Q: The target is a tetratricopeptide repeat protein from Planctomycetota: MNHGTDARGIENNQKDRTRTNMTTRLEKLNQMLEREPQDAFLNFGVAMELVKAEDYAGAVARFDRLLSIDPDYTAGYHHKALAQLALDRIAEAQATLEAGVEAARRVDNAHALAEMSELLARVRATPR

The starting binder is a nanobody: EVQLVESGGGLVQAGGSLRLSCVASGIGSSVNSMAWYRQPPGNERDWVATIINKRIFYADSVKGRFTVSRDNAKNTLYLQMNSLEPEDTATYYCWDLWNKIWGQGTLVTVSS

The two are predicted to dock like this:
């Protein structure tokens, strides 16, 4: 678990301009990934920065990379499905959640199983 | 880092209305992907509603009576509850789907 480190205190109070010329959290994560491109947690972190920027399509692509590295990373399926739902890609989100339920069963993660099963039920009830 | 604070609960007579608020704060917080849950006395938490960007899902028991909305400028999620019934009595929680954070809850008591 890398401590996400010290982006603290720079945002809202700096008003806007100074952050364009500084190393961003995303740039730091990408620099770490150059050394450890197969690190699941770093890839998850990049995906989450893309979510914060509302780049949901980019986040889906990064979650796909994460899941290719670690197909048992249950949070990856859940968050990928959330990003797909944010893009109104209902059928894709359903398929992602079905795979995630299978992954949660493989690793015996009852919390992830329950969480994704609940979301899957809601998605299945949605008109396509 | 992300914090959620619910408010607006209270005692209301059956048939009445309440509006709950959930204010999100902290770096990276938003109300774009959120849920409402409730925990009746002595029972487990039940799902009420979920909003993901523009899509909103409701539990069957609250459809037509409860409405979720948000004000992004105030980083606030709302739950408008109309036609309240004694069975709606519960502590209501908001939940951040991305950060997996609960709020502290706000108690709603519906008297007959």
């Amino acid at each position: 678990m890398n401590h996400g480190t010290d982006a603290r205190g720079i945002e809202n109070n700096q008003k806007d301009r100074t952050r364009t010329n500084m190393t961003t959290r995303l740039e730091k994560l990408n620099q770490m990934l150059e050394r450890e491109p197969q690190d699941a947690f770093l890839n998850f972190g990049v995906a989450m920065e893309l979510v914060k920027a509302e780049d949901y399509a980019g986040a889906v692509a990064r979650f796909d990379r994460l899941l290719s590295i670690d197909p048992d990373y249950t949070a990856g399926y859940h968050h990928k499905a959330l990003a797909q739902l944010a893009l109104d890609r209902i059928a894709e989100a359903q398929a992602t959640l079905e795979a995630g339920v299978e992954a949660a069963r493989r690793v015996d993660n009852a919390h992830a199983l329950a969480e994704m099963s609940e979301l899957l039920a809601r998605v299945r009830a949605t008109p396509r | 880092e992300v914090q959620l604070v619910e408010s607006g609960g209270g005692l209301v007579q059956a048939g009445g209305s309440l509006r709950l608020s959930c204010v999100a704060s902290g770096i990276g917080s938003s109300v774009n992907s959120m849920a409402w849950y409730r925990q009746p006395p002595g029972n487990e938490r039940d799902w009420v509603a979920t909003i993901i960007n523009k899509r909103i899902f409701y539990a069957d028991s609250v459809k037509g009576r409860f409405t979720v909305s948000r004000d992004n400028a105030k980083n606030t999620l709302y739950l408008q509850m109309n036609s309240l019934e004694p069975e709606d009595t519960a502590t209501y929680y908001c939940w951040d789907l991305w950060n997996k954070i609960w709020g502290q809850g706000t108690l709603v008591t519906v008297s007959s």

Where do they meet?

A: On a mostly helical face of the target. All structures and binding effects here are computed, not measured, and numbering is sequential along each chain, not an antibody scheme. The binder's CDR3 covers a largely hydrophobic patch around target L82, CDR2 lies by target L85, A86 and D88, and framework W47 rests on target R122.

Q: Binder S30 in CDR1 has no steady contact, while W98 in CDR3 packs against target M48, V51, H79, L82 and A83. How does binding shift with S30N+W98F?

A: Predicted binding shifts sharply upward, and this variant becomes the parent sequence. The pose adjusts: F98 keeps all those contacts but A83 and gains a backbone hydrogen bond to target H79. Binder N30 grazes target K52, and binder N32 hydrogen-bonds to target Y56. The smaller ring may seat better, though neither change is tested alone.

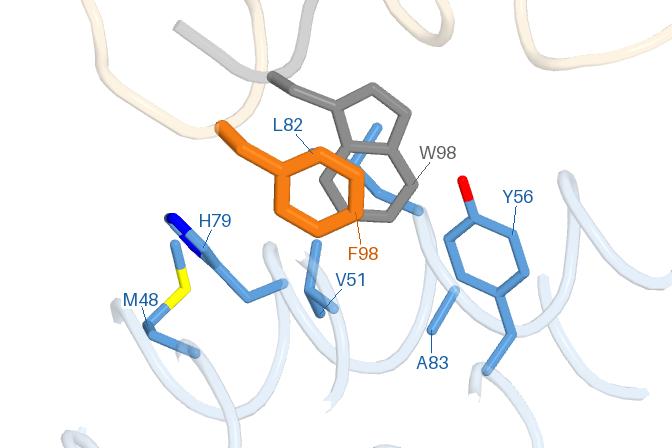
W98F beside target M48, V51, H79 and L82, with the old side chain gray, the new one orange and target residues blue. These views use one predicted model apiece and draw its polar contacts as dashes; the text counts only contacts that most of the models share.

Q: Binder K100 in CDR3 forms a salt bridge with target E115. Does K100E improve binding?

A: No, predicted binding is much worse. The pose shifts and binder N32 gains a hydrogen bond to target E54, but E100 sits near target E115, probably turning attraction into repulsion.

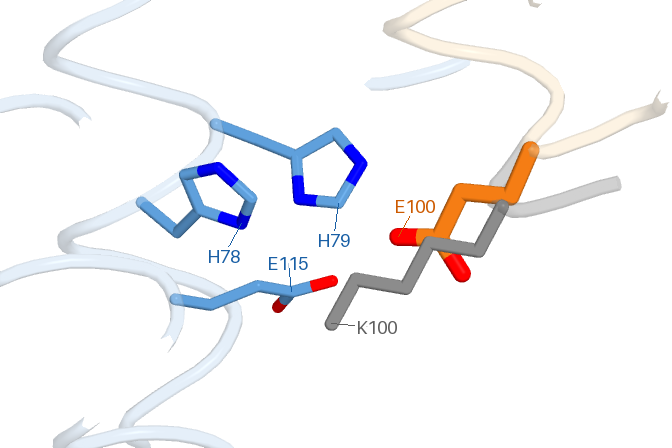
K100E beside target H78, H79 and E115.

Q: Binder N32 bonds to target Y56, I52 in CDR2 touches target L85 and A86, and L97 in CDR3 touches target L82. What is expected of N32D+I52Y+L97Y?

A: Probably greatly diminished binding. No reliable pose emerges, so contacts cannot explain it, though two bulky tyrosines might crowd the interface.

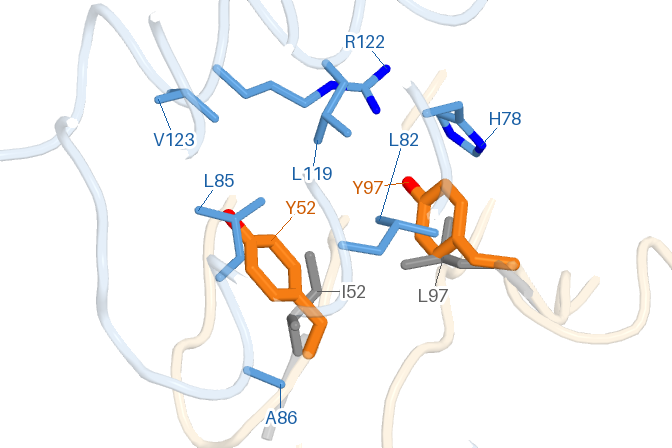
I52Y+L97Y laid onto the parent's pose, near target L82, L85 and A86.

Q: Binder N53 in CDR2 hydrogen-bonds to the backbone of target A86, F98 covers the hydrophobic patch, and K100 pairs with target E115. Does N53D+F98W+K100R improve complementarity?

A: No, modelled binding worsens greatly. In a shifted pose, R100 keeps the salt bridge and bonds to target H111, but D53 loses its hydrogen bond, W98 loses target M48, and binder N32 releases target Y56. Those losses may outweigh the gains.

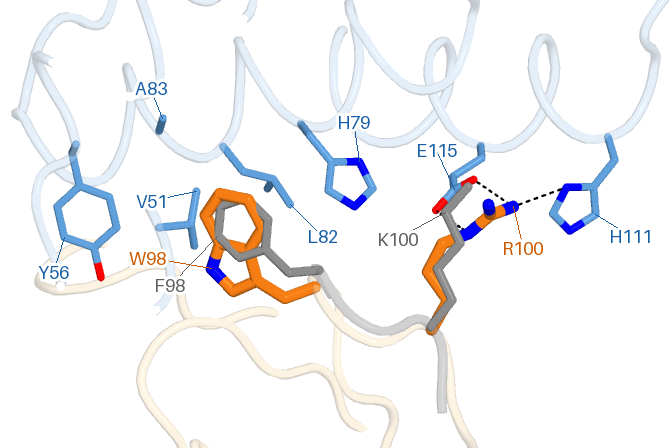
F98W+K100R beside target H79, L82, H111 and E115.

Q: Next to binder N53 and its bond to target A86, R55 makes a salt bridge with target D88 and touches target I90 and T126. Is the interaction likely to be reinforced by N53S+R55M?

A: No, it is predicted to be badly undermined, and the placement is uncertain. Methionine cannot make that salt bridge, which may contribute.

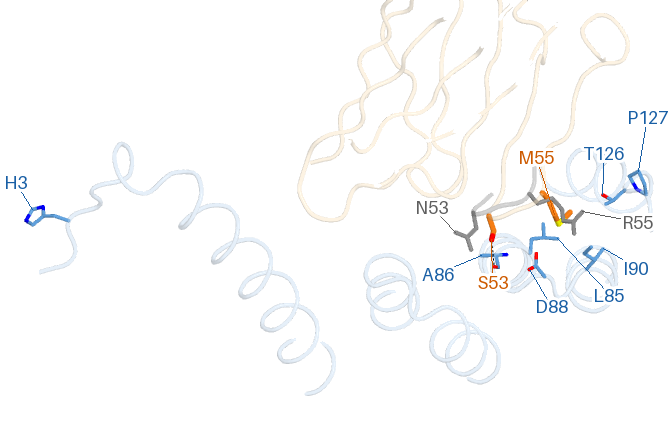
N53S+R55M near target A86, D88, I90 and T126.

Q: Binder N53 contacts target A86, K54 has no steady partner, and L97 touches target L82. Does N53Y+K54M+L97V lose or gain affinity against the parent sequence?

A: It loses much predicted affinity. Without a dependable pose, the cause stays open.

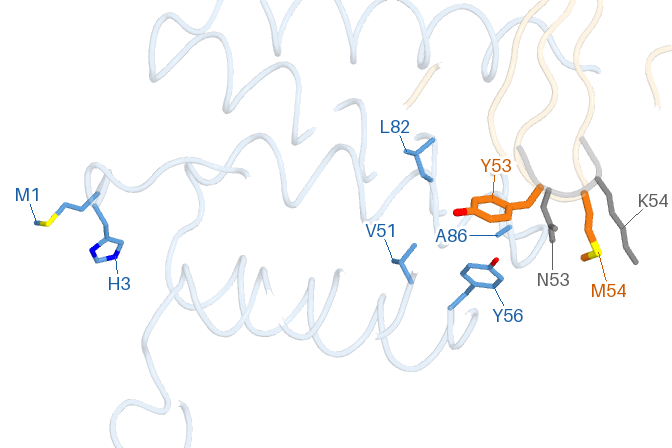
N53Y+K54M near target L82 and A86.

Q: Binder N32 bonds to target Y56, W95 in CDR3 brushes target E115, and F98 covers the patch. How does N32V+W95F+F98L shift binding?

A: Far downward, by prediction. The pose moves, V32 cannot keep the hydrogen bond, F95 has no steady contact, and L98 reaches only target M48 and V51. Leucine may be too small to span the patch.

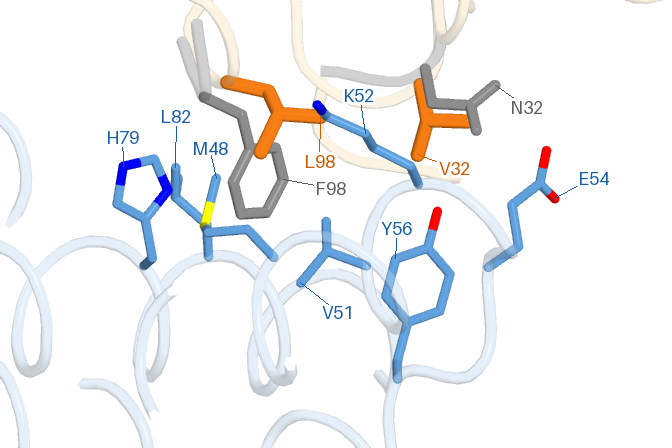
F98L+N32V near target M48, V51, Y56 and H79.

Q: Binder N53 bonds to target A86, while R55 and K100 form salt bridges with target D88 and E115, respectively. Does N53G+R55Y+K100E improve binding?

A: Yes, predicted binding improves, making this the parent sequence. The pose shifts and G53 only skims target A86. Y55 lies against target L85, I90 and T126 and hydrogen-bonds to target D88, whose salt bridge passes to binder K54. Binder F98 adds target Y56. E100 still faces a like charge and is harmful alone, so the CDR2 changes probably more than compensate.

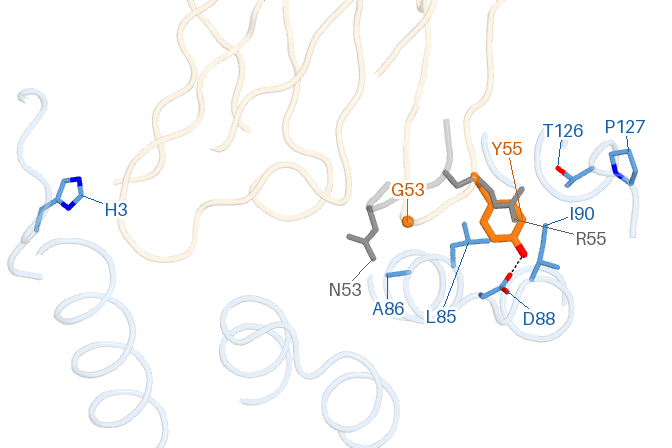
R55Y+N53G beside target L85, A86, D88, I90 and T126.

Q: Binder F57 in CDR2 rests on target R122, and F98 now touches target M48, V51, Y56, H79, L82 and A83. What is the expected outcome of F57I+F98W?

A: Probably much weaker binding. The nanobody docks differently, with I57 on target R25, K28, L29 and M32, and W98 on target A75, still bonding through its backbone to target H79. Losing the ring at 57 may unseat the original arrangement.

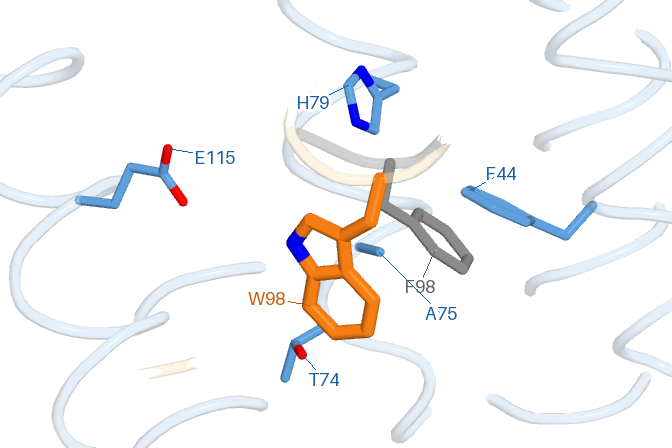
F98W near target A75 and H79, with the parent laid onto the new pose.

Q: Binder I27 in CDR1 touches target T18 and N21, and L97 touches target L82. Does I27S+L97V improve complementarity?

A: No, predicted binding is about unchanged, and the parent sequence stays. In a shifted pose, S27 hydrogen-bonds to target T18 and the backbone of target Q14, while V97 retains target L82. Binder N30 and N32 bond to target E54, but binder N32 loses target Y56, and binder F98 loses target M48 and its backbone bond. Gains and losses seem to cancel.

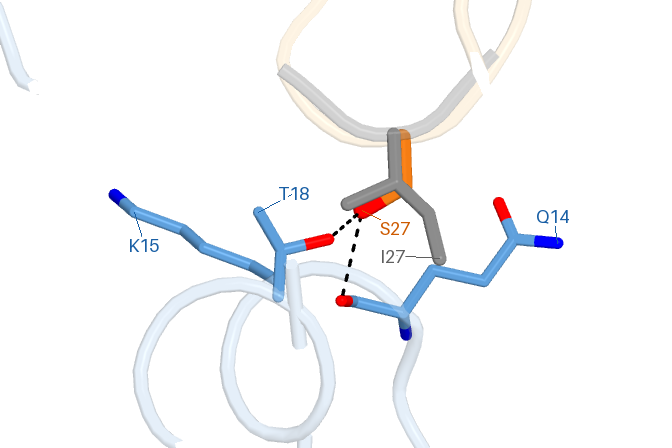
I27S near target Q14, K15 and T18, with the parent laid onto the new pose.

Q: Binder E100 sits close to the like-charged target E115. Is E100Q likely to reinforce the interaction?

A: Yes, the prediction is for stronger binding, and this becomes the parent sequence. Q100 hydrogen-bonds to target E115, although binder I27 loses target N21. A neutral amide of similar size probably relieves the repulsion while supplying a donor.

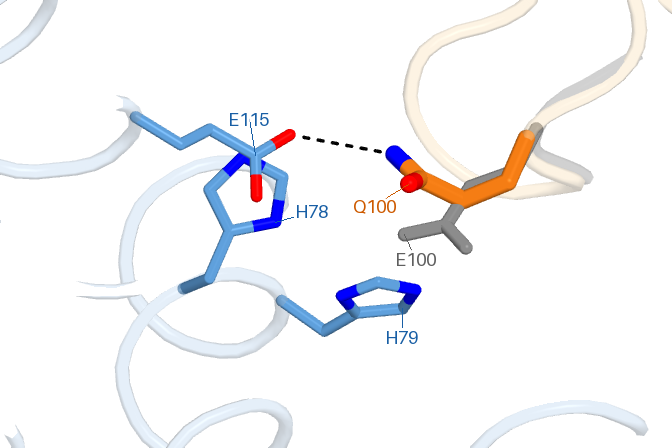
E100Q beside target H78, H79 and E115.

Q: Binder G28 in CDR1 lightly touches target T18, M22 and K52. Does G28I lose or gain affinity?

A: It loses predicted affinity. I28 finds no steady contact and the pose shifts. Despite a few new contacts elsewhere, binder N32 loses target Y56, and binder F98 loses target M48 and its backbone bond. The loop may need glycine's flexibility or small size.

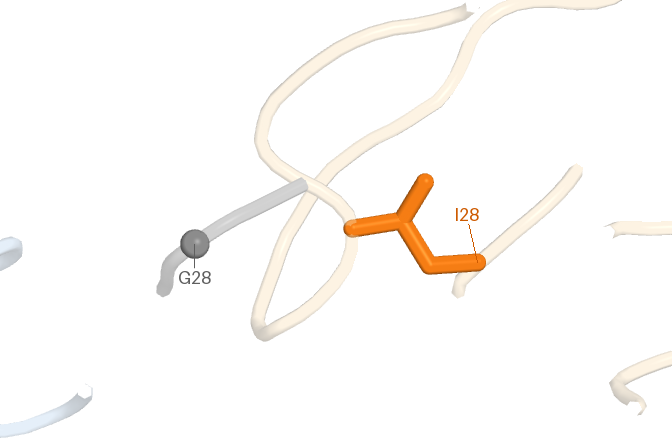
G28I with the parent laid onto the new pose, and no target residue near enough to draw.

Q: Binder S29 has no steady contact, Y55 hydrogen-bonds to target D88, and F98 fills the patch. Which way does S29A+Y55F+F98W shift binding?

A: Downward, in the prediction. A29 remains unengaged, and both new rings keep the previous packing. But F55 lacks the hydroxyl that bonds to target D88, and binder N32 loses its bond to target Y56, which together may explain the drop.

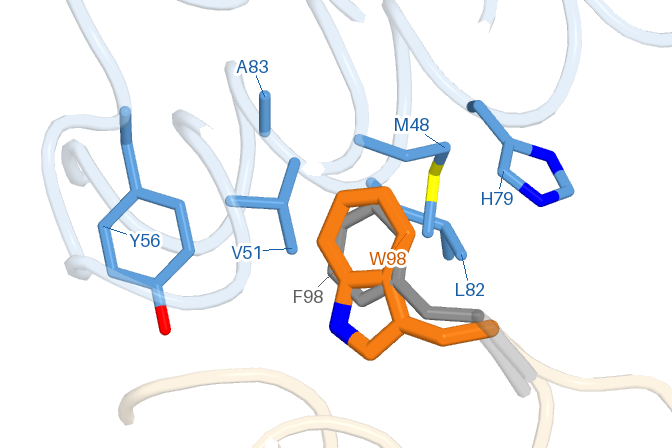
F98W beside target M48, V51, Y56, H79, L82 and A83.

Q: Binder S29 is unengaged, N30 brushes target V51, E54 and Y56, and I52 lies on target L82 and L85. Does S29T+N30L+I52T improve binding?

A: No, computed binding is far worse, with no trustworthy pose. Threonine may suit the two target leucines poorly, but that is conjecture.

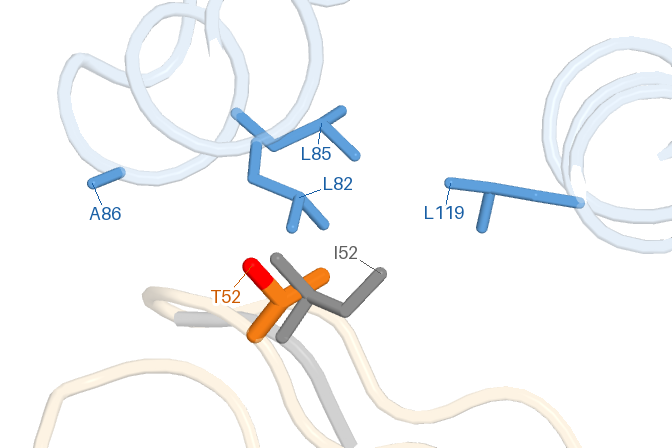
I52T near target L82, L85, A86 and L119.

Q: Binder I27 now touches target M22, K54 pairs with target D88, and F98 spans the patch. What is expected from I27F+K54M+F98V?

A: Probably diminished binding. F27 keeps target M22, but M54 has no steady contact and V98 reaches only target V51. The missing salt bridge and reduced packing are both plausible causes.

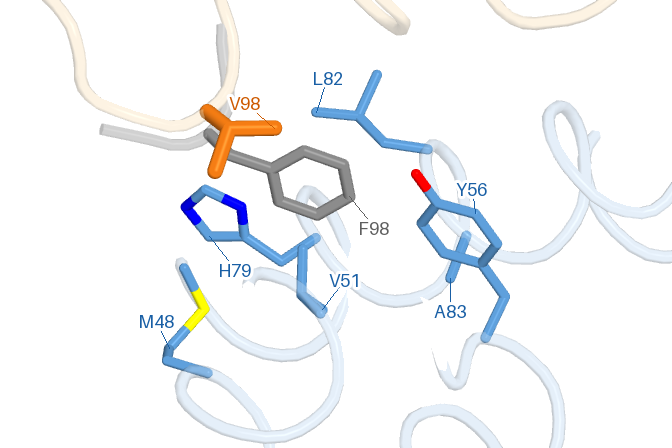
F98V near target M48, V51, H79 and L82.

Q: Binder G53 skims target A86, and F57 rests on target R122. Does G53T+F57K improve complementarity?

A: No, predicted binding worsens sharply, and no convincing pose forms. Lysine beside the target's arginine could be repelled, though the changes cannot be separated.

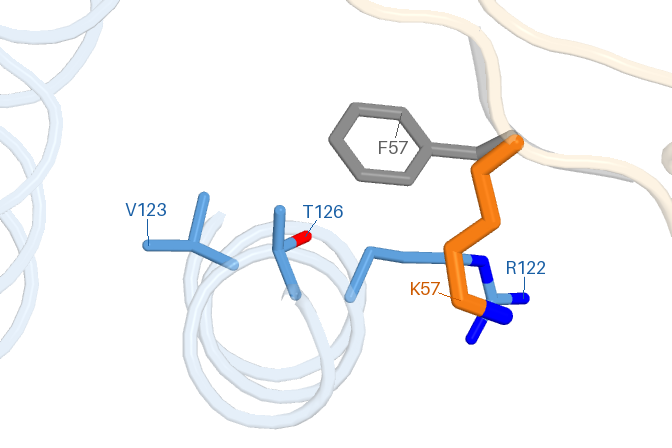
F57K laid onto the parent's pose, near target R122, V123 and T126.

Q: Is the interaction likely to be reinforced by F57L alone, replacing the binder's ring on target R122?

A: No, it is predicted to be severely undermined. The nanobody takes a different pose, with L57 on target K28, L29 and M32, much as with isoleucine. This suggests that a flat ring against the arginine provides something an aliphatic side chain cannot.

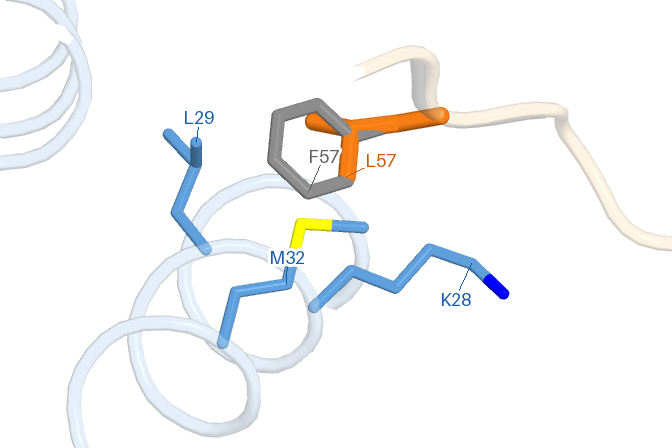
F57L near target K28, L29 and M32, with the parent laid onto the new pose.

Q: Binder G53 lies by target A86, F57 on target R122, and F98 in the patch. Does G53L+F57Y+F98Y lose or gain affinity?

A: Predicted affinity falls steeply. No pose is reliable enough to show whether the added bulk or the hydroxyls are responsible.

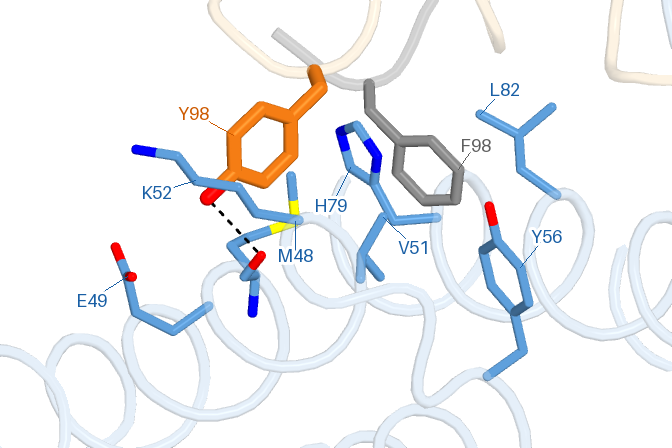
F98Y near target M48, V51, H79 and L82.

Q: Which design comes out best overall?

A: The one carrying S30N+N53G+R55Y+W98F+K100Q, with a confidently modelled interface and far better predicted binding than the start: EVQLVESGGGLVQAGGSLRLSCVASGIGSNVNSMAWYRQPPGNERDWVATIIGKYIFYADSVKGRFTVSRDNAKNTLYLQMNSLEPEDTATYYCWDLFNQIWGQGTLVTVSS

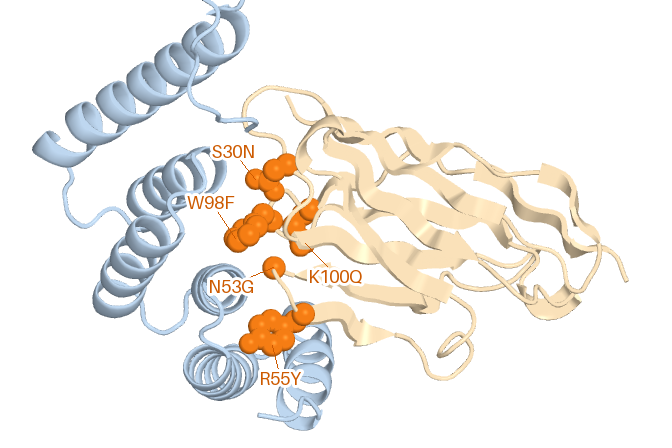
The final complex, target pale blue and binder pale orange, with side chains that differ from the start as orange spheres.

Q: What does this target want from a binder?

A: The predictions favor phenylalanine at binder 98, spanning target M48, V51, Y56, H79, L82 and A83, and another at 57 against target R122, which binder W47 also touches. Hydrophobic I52 and L97 cover target L82, though valine at 97 appears tolerable. Around this core, they favor polar partners: binder K54 and Y55 for target D88, binder N32 for target Y56, and a hydrogen-bond donor such as Q100 for target E115.

The clearest things to avoid, each isolated by a single change, are leucine at binder 57, isoleucine in place of G28, and glutamate at 100. Every replacement of F98 or G53 also accompanies weaker predicted binding, but always alongside other changes, so those preferences are less certain.